Target: CO dehydrogenase/acetyl-CoA synthase complex subunit epsilon, from Candidatus Bathyarchaeota.

Target sequence: MAAVEPWQRAEIPGPTKGFAIPKPEVAVALIRRAKRPILIVGHRASEEVLDQAKLVDYAAEVAEAGGIPVASSGSSFTELKKRGIQVSLMSAVEAAGRLVDPSWKGLNGLGPHDLALFMGLPYYVEWVILSGIKHFSNVKTMSLSRFYQPHASWSFSNLNLEEWSKSLKAIIKGLRSEK

Starting minibinder: MLSPREKFEIYVKTALKRLKELGLINDIEEPEDDDDDEVVEEFIKKMNKFYSDITYEAIEYLKKQ

Structure prediction before any mutation:
């Protein structure tokens, strides 16, 4: 858990910056409180390696542990499908556009999503998407990216690779231990 | 009158195009796994400046449409 983070030194005008997740248990509680979370996985999840596994492997475990439907694109979609994850082929921009549409019935048709989790996007793409969701909808977002995202509702502080893998593993463990 | 989805789509398309045109993607290389905190902070500052200079006003305009 980081006490003082580089994001506190970055200047940003306008509305509230994203709340830094102080410890993984907070993320677990937030995810469990969501009625219909969704996980959005970008193409970099299949490219990024974290503690001897691909980030997409962590995404698969988050989805499985939390029972969370997934929207994904590129080779990340293929990897998730191969693992038996129920995943919809959809870019992050398309998924986010649907999230901000109040008439969208969600990935599974069971109703709109109230929390969107993000993994595996280029920082600037995620940043633009998050700012758009923030300003044009009431959907809450959680960035599980390594670097702080000021436009998410919740975000990790900047994490080194060890801290990041430990945080993701702790979230997965927490989601599995509660049904 | 534009829907929230239409405003979002216009915003995202315009912002990403503008980032590419300004070369901000090239000038603000995403931090690598082993970059120190100062590099990460400078990257975030550049993104915050893009927000204040470009995207915030565009967002406020679109909200009124």
């Amino acid at each position: 858990m980081a006490a003082v983070e580089p994001w506190q030194r970055a200047e940003i005008p306008g509305p509230t910056k994203g709340f830094a997740i102080p410890k993984p248990e907070v993320a677990v509680a937030l995810i469990r409180r969501a009625k219909r979370p969704i996980l959005i996985v970008g193409h970099r999840a299949s490219e990024e390696v974290l503690d001897q596994a691909k980030l997409v492997d962590y995404a698969a475990e988050v989805a499985e542990a939390g029972g969370i439907p997934v929207a994904s694109s590129g080779s990340s979609f293929t990897e998730l499908k191969k693992r038996g994850i129920q995943v919809s082929l959809m870019s992050a921009v398309e998924a986010a556009g649907r999230l901000v549409d109040p008439s969208w019935k969600g990935l599974n048709g069971l109703g709109p999503h109230d929390l969107a989790l993000f993994m595996g996007l280029p920082y600037y793409v995620e940043w633009v998407i998050l700012s758009g969701i923030k300003h044009f909808s009431n959907v809450k977002t959680m960035s599980l990216s390594r670097f702080y995202q000021p436009h998410a509702s919740w975000s990790f502080s900047n994490l080194n690779l060890e801290e990041w893998s430990k945080s993701l593993k702790a979230i997965i463990k927490g989601l599995r231990s509660e049904k | 009158m534009l829907s929230p989805r239409e405003k979002f789509e216009i915003y995202v398309k315009t912002a990403l195009k503008r980032l590419k045109e300004l070369g901000l993607i090239n000038d603000i290389e995403e931090p690598e796994d082993d970059d120190d905190d100062e590099v990460v902070e400078e990257f975030i500052k550049k993104m915050n400046k893009f927000y204040s200079d470009i995207t915030y006003e565009a967002i406020e305009y679109l909200k009124k449409q």

All structures and effects on binding described here were computed, and none was measured in an experiment.

## Round 1

Status of p.Phe8Val/p.Glu41Gln/p.Leu62Phe: predicted affinity diminished versus the starting design, which remained the reference. In the binder's first helix, Phe8 had filled a hydrophobic patch formed by target Ala96, Gly97, Val100, Gly132, Ile133 and Phe136. Valine no longer reached the glycines or Ile133, a plausible cost, although the pose also shifted and the other mutations may have contributed.

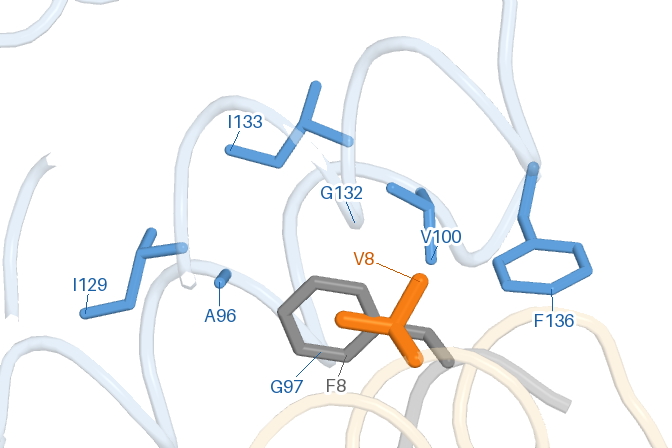
Binder p.Phe8Val (old side chain gray, new orange), with target residues including Ala96, Val100 and Phe136 in blue. The close-ups each come from a single predicted structure, whose polar contacts are dashed; only those that persist from model to model count as bonds in the text.

## Round 2

Tried p.Phe8Ala/p.Glu41Lys; binding dropped sharply, per model. Binder Ala8 reached only target Val100 and Phe136, and Lys41 lost the glutamate's contact with target Pro6. An underfilled patch was again a likely cause, though position 41 had changed both times.

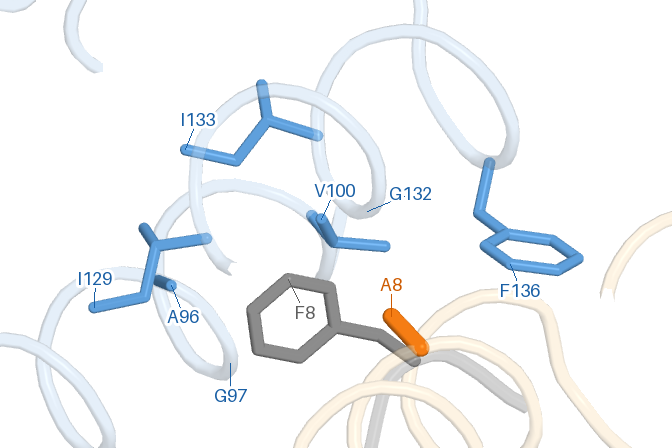
Binder p.Phe8Ala beside target Gly97, Val100, Gly132 and Phe136.

## Round 3

The binder bearing p.Phe50Arg far outperformed the reference in the prediction and replaced it. In the second helix, Phe50 had rested against target Trp127, whereas arginine found no stable partner. Binder Asn48 gained hydrogen bonds to target Tyr123 and Trp127, and binder Ile44 met target Phe147. Removing the ring may have let this helix settle better, despite some losses elsewhere.

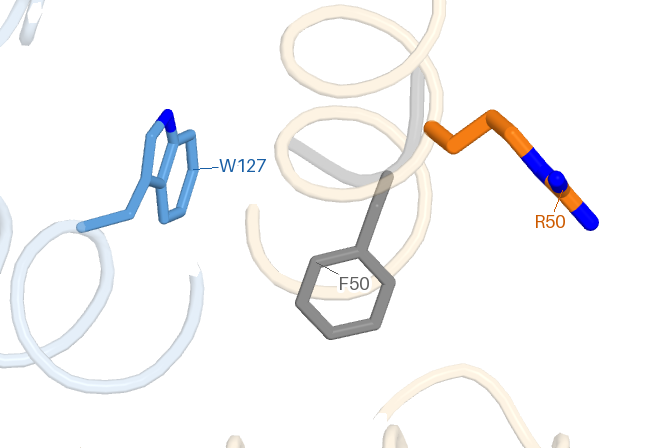
Binder p.Phe50Arg with target Trp127.

## Round 4

The p.Asn48Thr mutant was expected to bind less avidly than the reference. The hydrogen bonds to target Tyr123 and Trp127 disappeared, and threonine only grazed target Glu11, Trp127 and Pro150. Its short, branched side chain probably could not put a polar group where the amide had been.

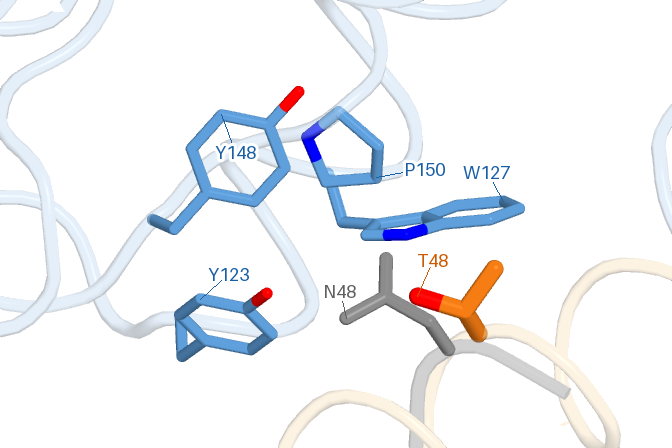
Binder p.Asn48Thr among target Tyr123, Trp127 and Pro150.

## Round 5

Basically, p.Ile28Tyr/p.Tyr56Lys left predicted binding about where it was, and the reference stood. Neither residue at binder loop position 28 engaged the target steadily, and replacing Tyr56 cost only a glancing contact with target Glu11.

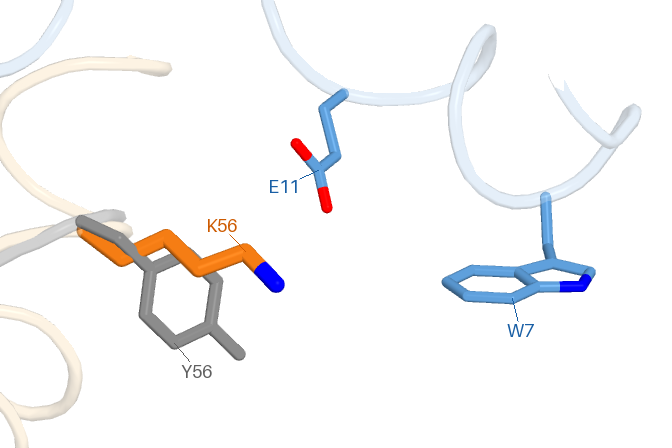
Binder p.Tyr56Lys with target Trp7 and Glu11.

## Round 6

Status of p.Ile28Tyr/p.Tyr51Ala/p.Ser52Glu: predicted affinity improved, making this the new reference. This time binder Tyr28 lay along target Pro122, Tyr123 and Tyr124, hydrogen bonding to target Arg44 and the Tyr123 backbone. Binder Ala51 gave up target Tyr123 but kept Tyr124 and Trp127, while position 52 switched from target Glu11 to Trp127. Trimming the bulky Tyr51 may have made room for Tyr28, though no mutation was isolated.

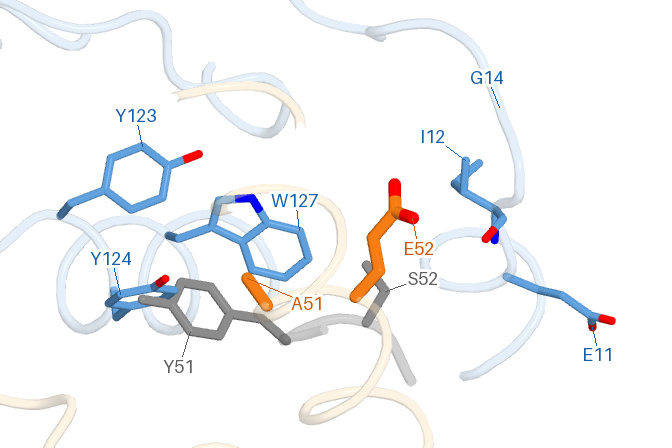
Binder p.Tyr51Ala/p.Ser52Glu near target Glu11, Tyr123, Tyr124 and Trp127.

## Round 7

Tried p.Leu24Met/p.Glu30Ile/p.Glu52Asp; modelled binding fell steeply. Binder Met24 and Asp52 kept their predecessors' partners, but Ile30 traded a salt bridge with target Arg44 for contact with target Phe147. Binder Tyr28 also lost its hydrogen bond to Arg44. Leaving that arginine without these polar partners seemed the likeliest cause.

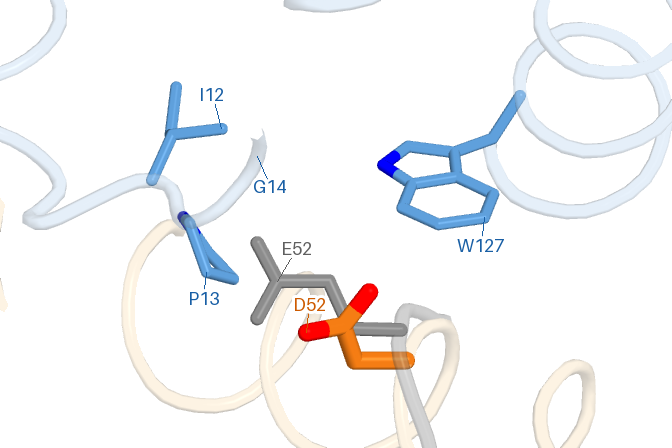
Binder p.Glu52Asp with target Ile12, Pro13 and Trp127.

## Round 8

The binder bearing p.Glu41Ala/p.Thr55Ser was predicted to outperform the reference, and both mutations were carried forward. Ala41 lost the glutamate's hydrogen bond to target Asn158, while Ser55 touched target Trp127 as threonine had. The contacts of these second-helix residues did not explain the gain.

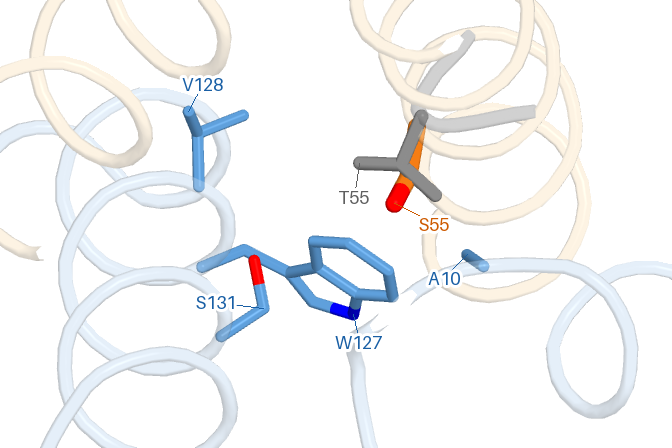
Binder p.Thr55Ser near target Ala10, Trp127 and Ser131.

## Round 9

The p.Met47Phe/p.Ala51Asn/p.Lys63Tyr mutant was expected to bind far less avidly than the reference. Binder Phe47 still met target Tyr123 and Tyr124, but Asn51 lost Tyr124, and Tyr63 left target Ala10 to skim His135 and Phe136. Binder Arg5 also lost its salt bridge to target Glu94. A polar amide at 51 may have suited its aromatic surroundings poorly, but the three effects could not be separated.

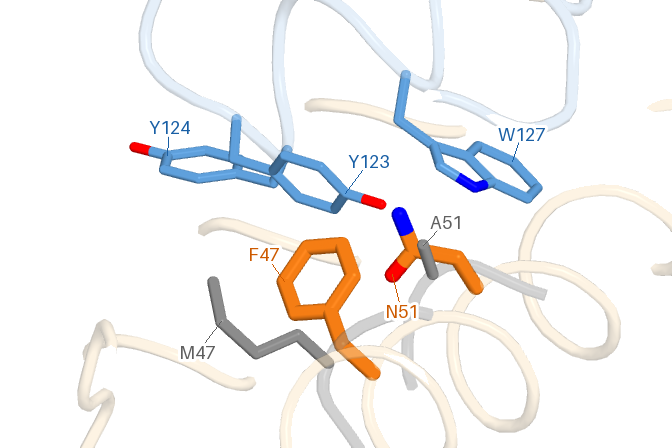
Binder p.Met47Phe/p.Ala51Asn with target Tyr123, Tyr124 and Trp127.

## Round 10

Basically, p.Phe8Tyr/p.Leu24Asp/p.Tyr28Gln pushed computed binding far downward. Binder Tyr8 gained a hydrogen bond to the backbone of target Val93 but lost target Ile133. In the binder loop, Asp24 let go of target Tyr124, and Gln28 kept only faint traces of the tyrosine's contacts, without its hydrogen bonds. Both a loosened loop and a hydroxyl in the hydrophobic patch could have contributed.

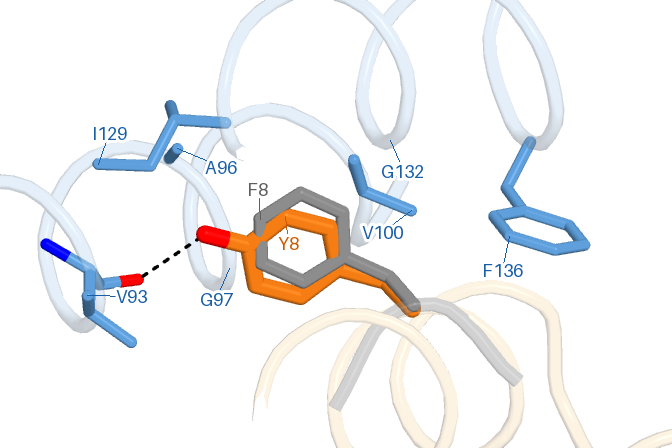
Binder p.Phe8Tyr among target Val93, Ala96, Val100 and Phe136.

## Round 11

Status of p.Asn48Trp: modelled affinity diminished versus the reference. Tryptophan leaned on target Lys17, Tyr123 and Pro150 but gave up the hydrogen bond to target Trp127. Together with the threonine result, this suggested that the bond mattered more than added surface.

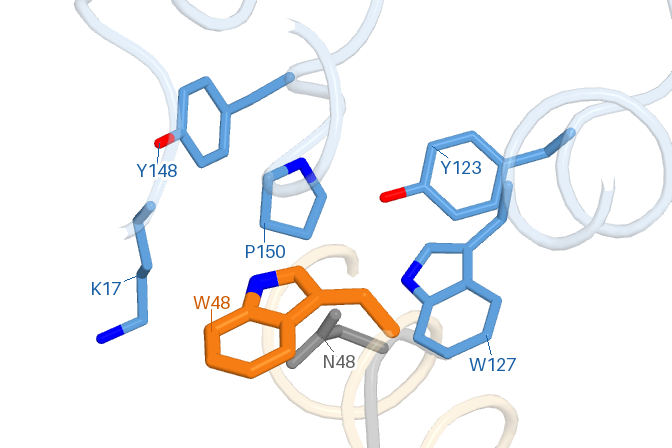
Binder p.Asn48Trp among target Lys17, Tyr123, Trp127 and Pro150.

## Round 12

Tried p.Glu52Gln; binding held steady, per model, and the reference was unchanged. Both side chains lay against target Trp127, so the negative charge appeared dispensable.

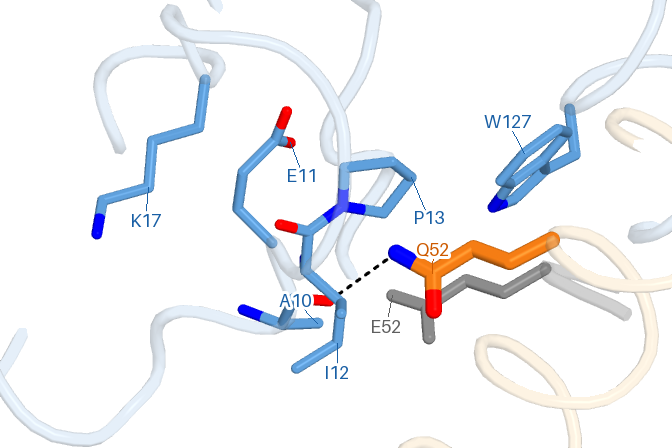
Binder p.Glu52Gln near target Glu11, Lys17 and Trp127.

## Round 13

The binder bearing p.Ala51Leu performed like the reference in the prediction and was not adopted. Leucine kept target Tyr124 and Trp127 and added Tyr123. The site seemed to accept a larger aliphatic group without rewarding it.

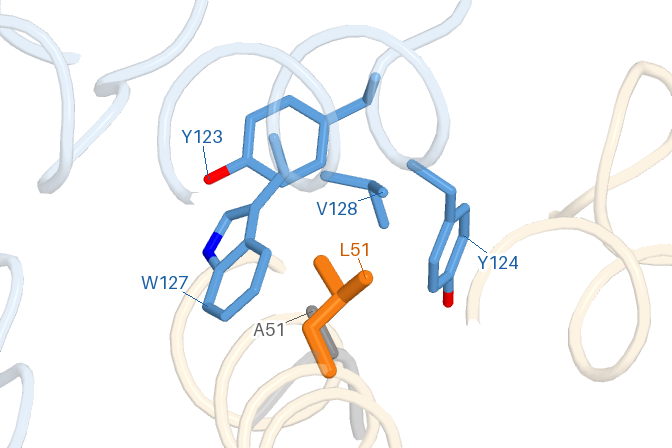
Binder p.Ala51Leu beside target Tyr123, Tyr124 and Trp127.

## Round 14

The p.Val40Leu/p.Asn48Asp mutant was expected to bind much as the reference did, and was set aside. Binder Leu40 retained contact with target Phe147 and Asn158. Asp48, shaped much like asparagine, preserved the hydrogen bond to target Trp127, which may be why it was tolerated where threonine and tryptophan were not.

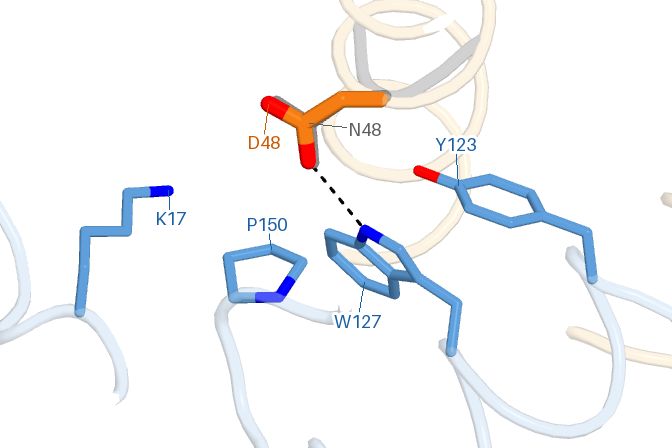
Binder p.Asn48Asp with target Lys17, Tyr123 and Trp127.

## Round 15

Basically, p.Leu24Ser pushed predicted binding downward. Serine still touched target Tyr124, but presumably offered the ring less nonpolar surface. Nearby in the loop, binder Asn26 lost its hydrogen bond to target His43, and farther away binder Ile44 parted from target Asn158.

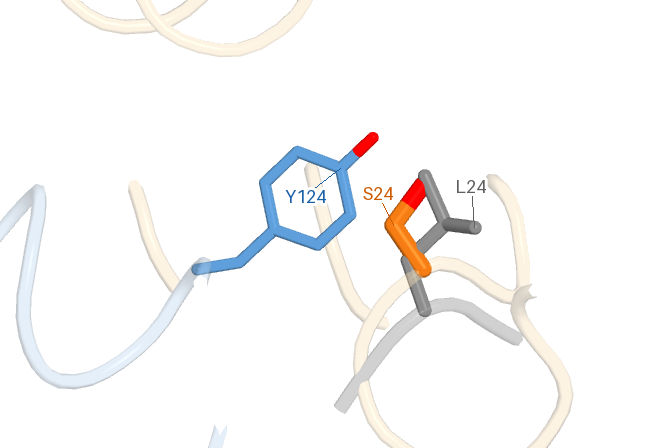
Binder p.Leu24Ser with target Tyr124.

## Round 16

Tried p.Tyr11His/p.Glu30Lys/p.Tyr56Lys; binding dropped, per model. Binder His11 kept target Phe136 but lost Gly132 and the hydrogen bond to Ser131. Lys30 put a positive charge beside target Arg44 in place of a salt bridge, and binder Tyr28 lost its bond to that arginine. Either mutation could have hurt, whereas position 56 had little contact to lose.

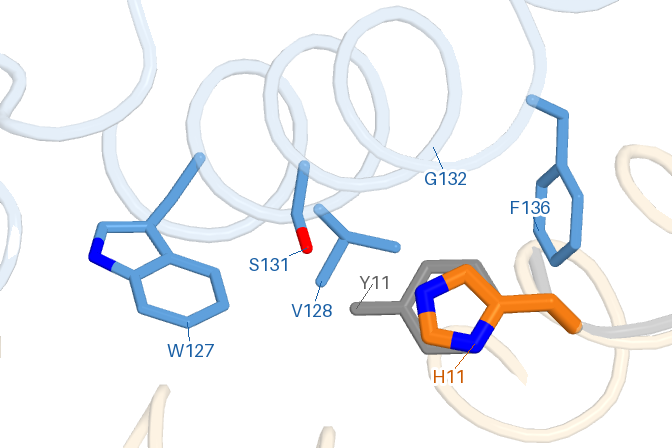
Binder p.Tyr11His near target Ser131, Gly132 and Phe136.

## Round 17

The binder bearing p.Arg50Trp was predicted to underperform the reference by a wide margin. Binder Arg50 had by now come to rest on target Tyr124, which tryptophan only brushed, and in the mutant binder Glu30 sat near the like-charged target Glu48. As with the original phenylalanine, an aromatic ring at 50 may have disturbed how the helix was seated.

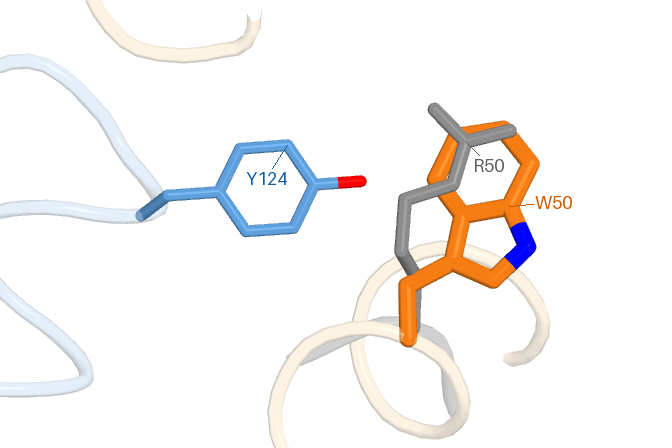
Binder p.Arg50Trp with target Tyr124.

## Final design

The best design was the reference from round 8, predicted to bind far better than the start. It carried p.Ile28Tyr/p.Glu41Ala/p.Phe50Arg/p.Tyr51Ala/p.Ser52Glu/p.Thr55Ser.

Final sequence: MLSPREKFEIYVKTALKRLKELGLINDYEEPEDDDDDEVVAEFIKKMNKRAEDISYEAIEYLKKQ

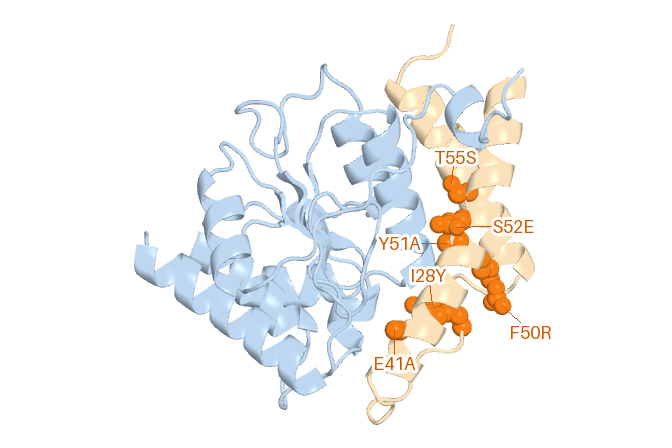
The final complex, with the target pale blue, the binder pale orange and side chains that differ from the start as orange spheres.

## What the predictions favored

On the binder's first helix, the predictions favored Phe8 in the hydrophobic patch around target Val100 and Phe136, and Tyr11 bonded to target Ser131. In the loop, they favored nonpolar Leu24 against target Tyr124, with Tyr28 and acidic Glu30 holding target Arg44. Of these positions, only 24 was tested alone.

On the second helix, they favored arginine at 50 and a compact polar group at 48, asparagine or aspartate, that could hydrogen bond to target Trp127. Alanine or leucine served at 51, and glutamate or glutamine at 52. The small residues Ala41 and Ser55 helped as a pair.

The clearest things to avoid were phenylalanine or tryptophan at binder position 50, threonine or tryptophan at 48, and serine at 24. Combined mutations also argued, less directly, against shrinking Phe8, replacing Tyr28 with glutamine or removing the negative charge at 30.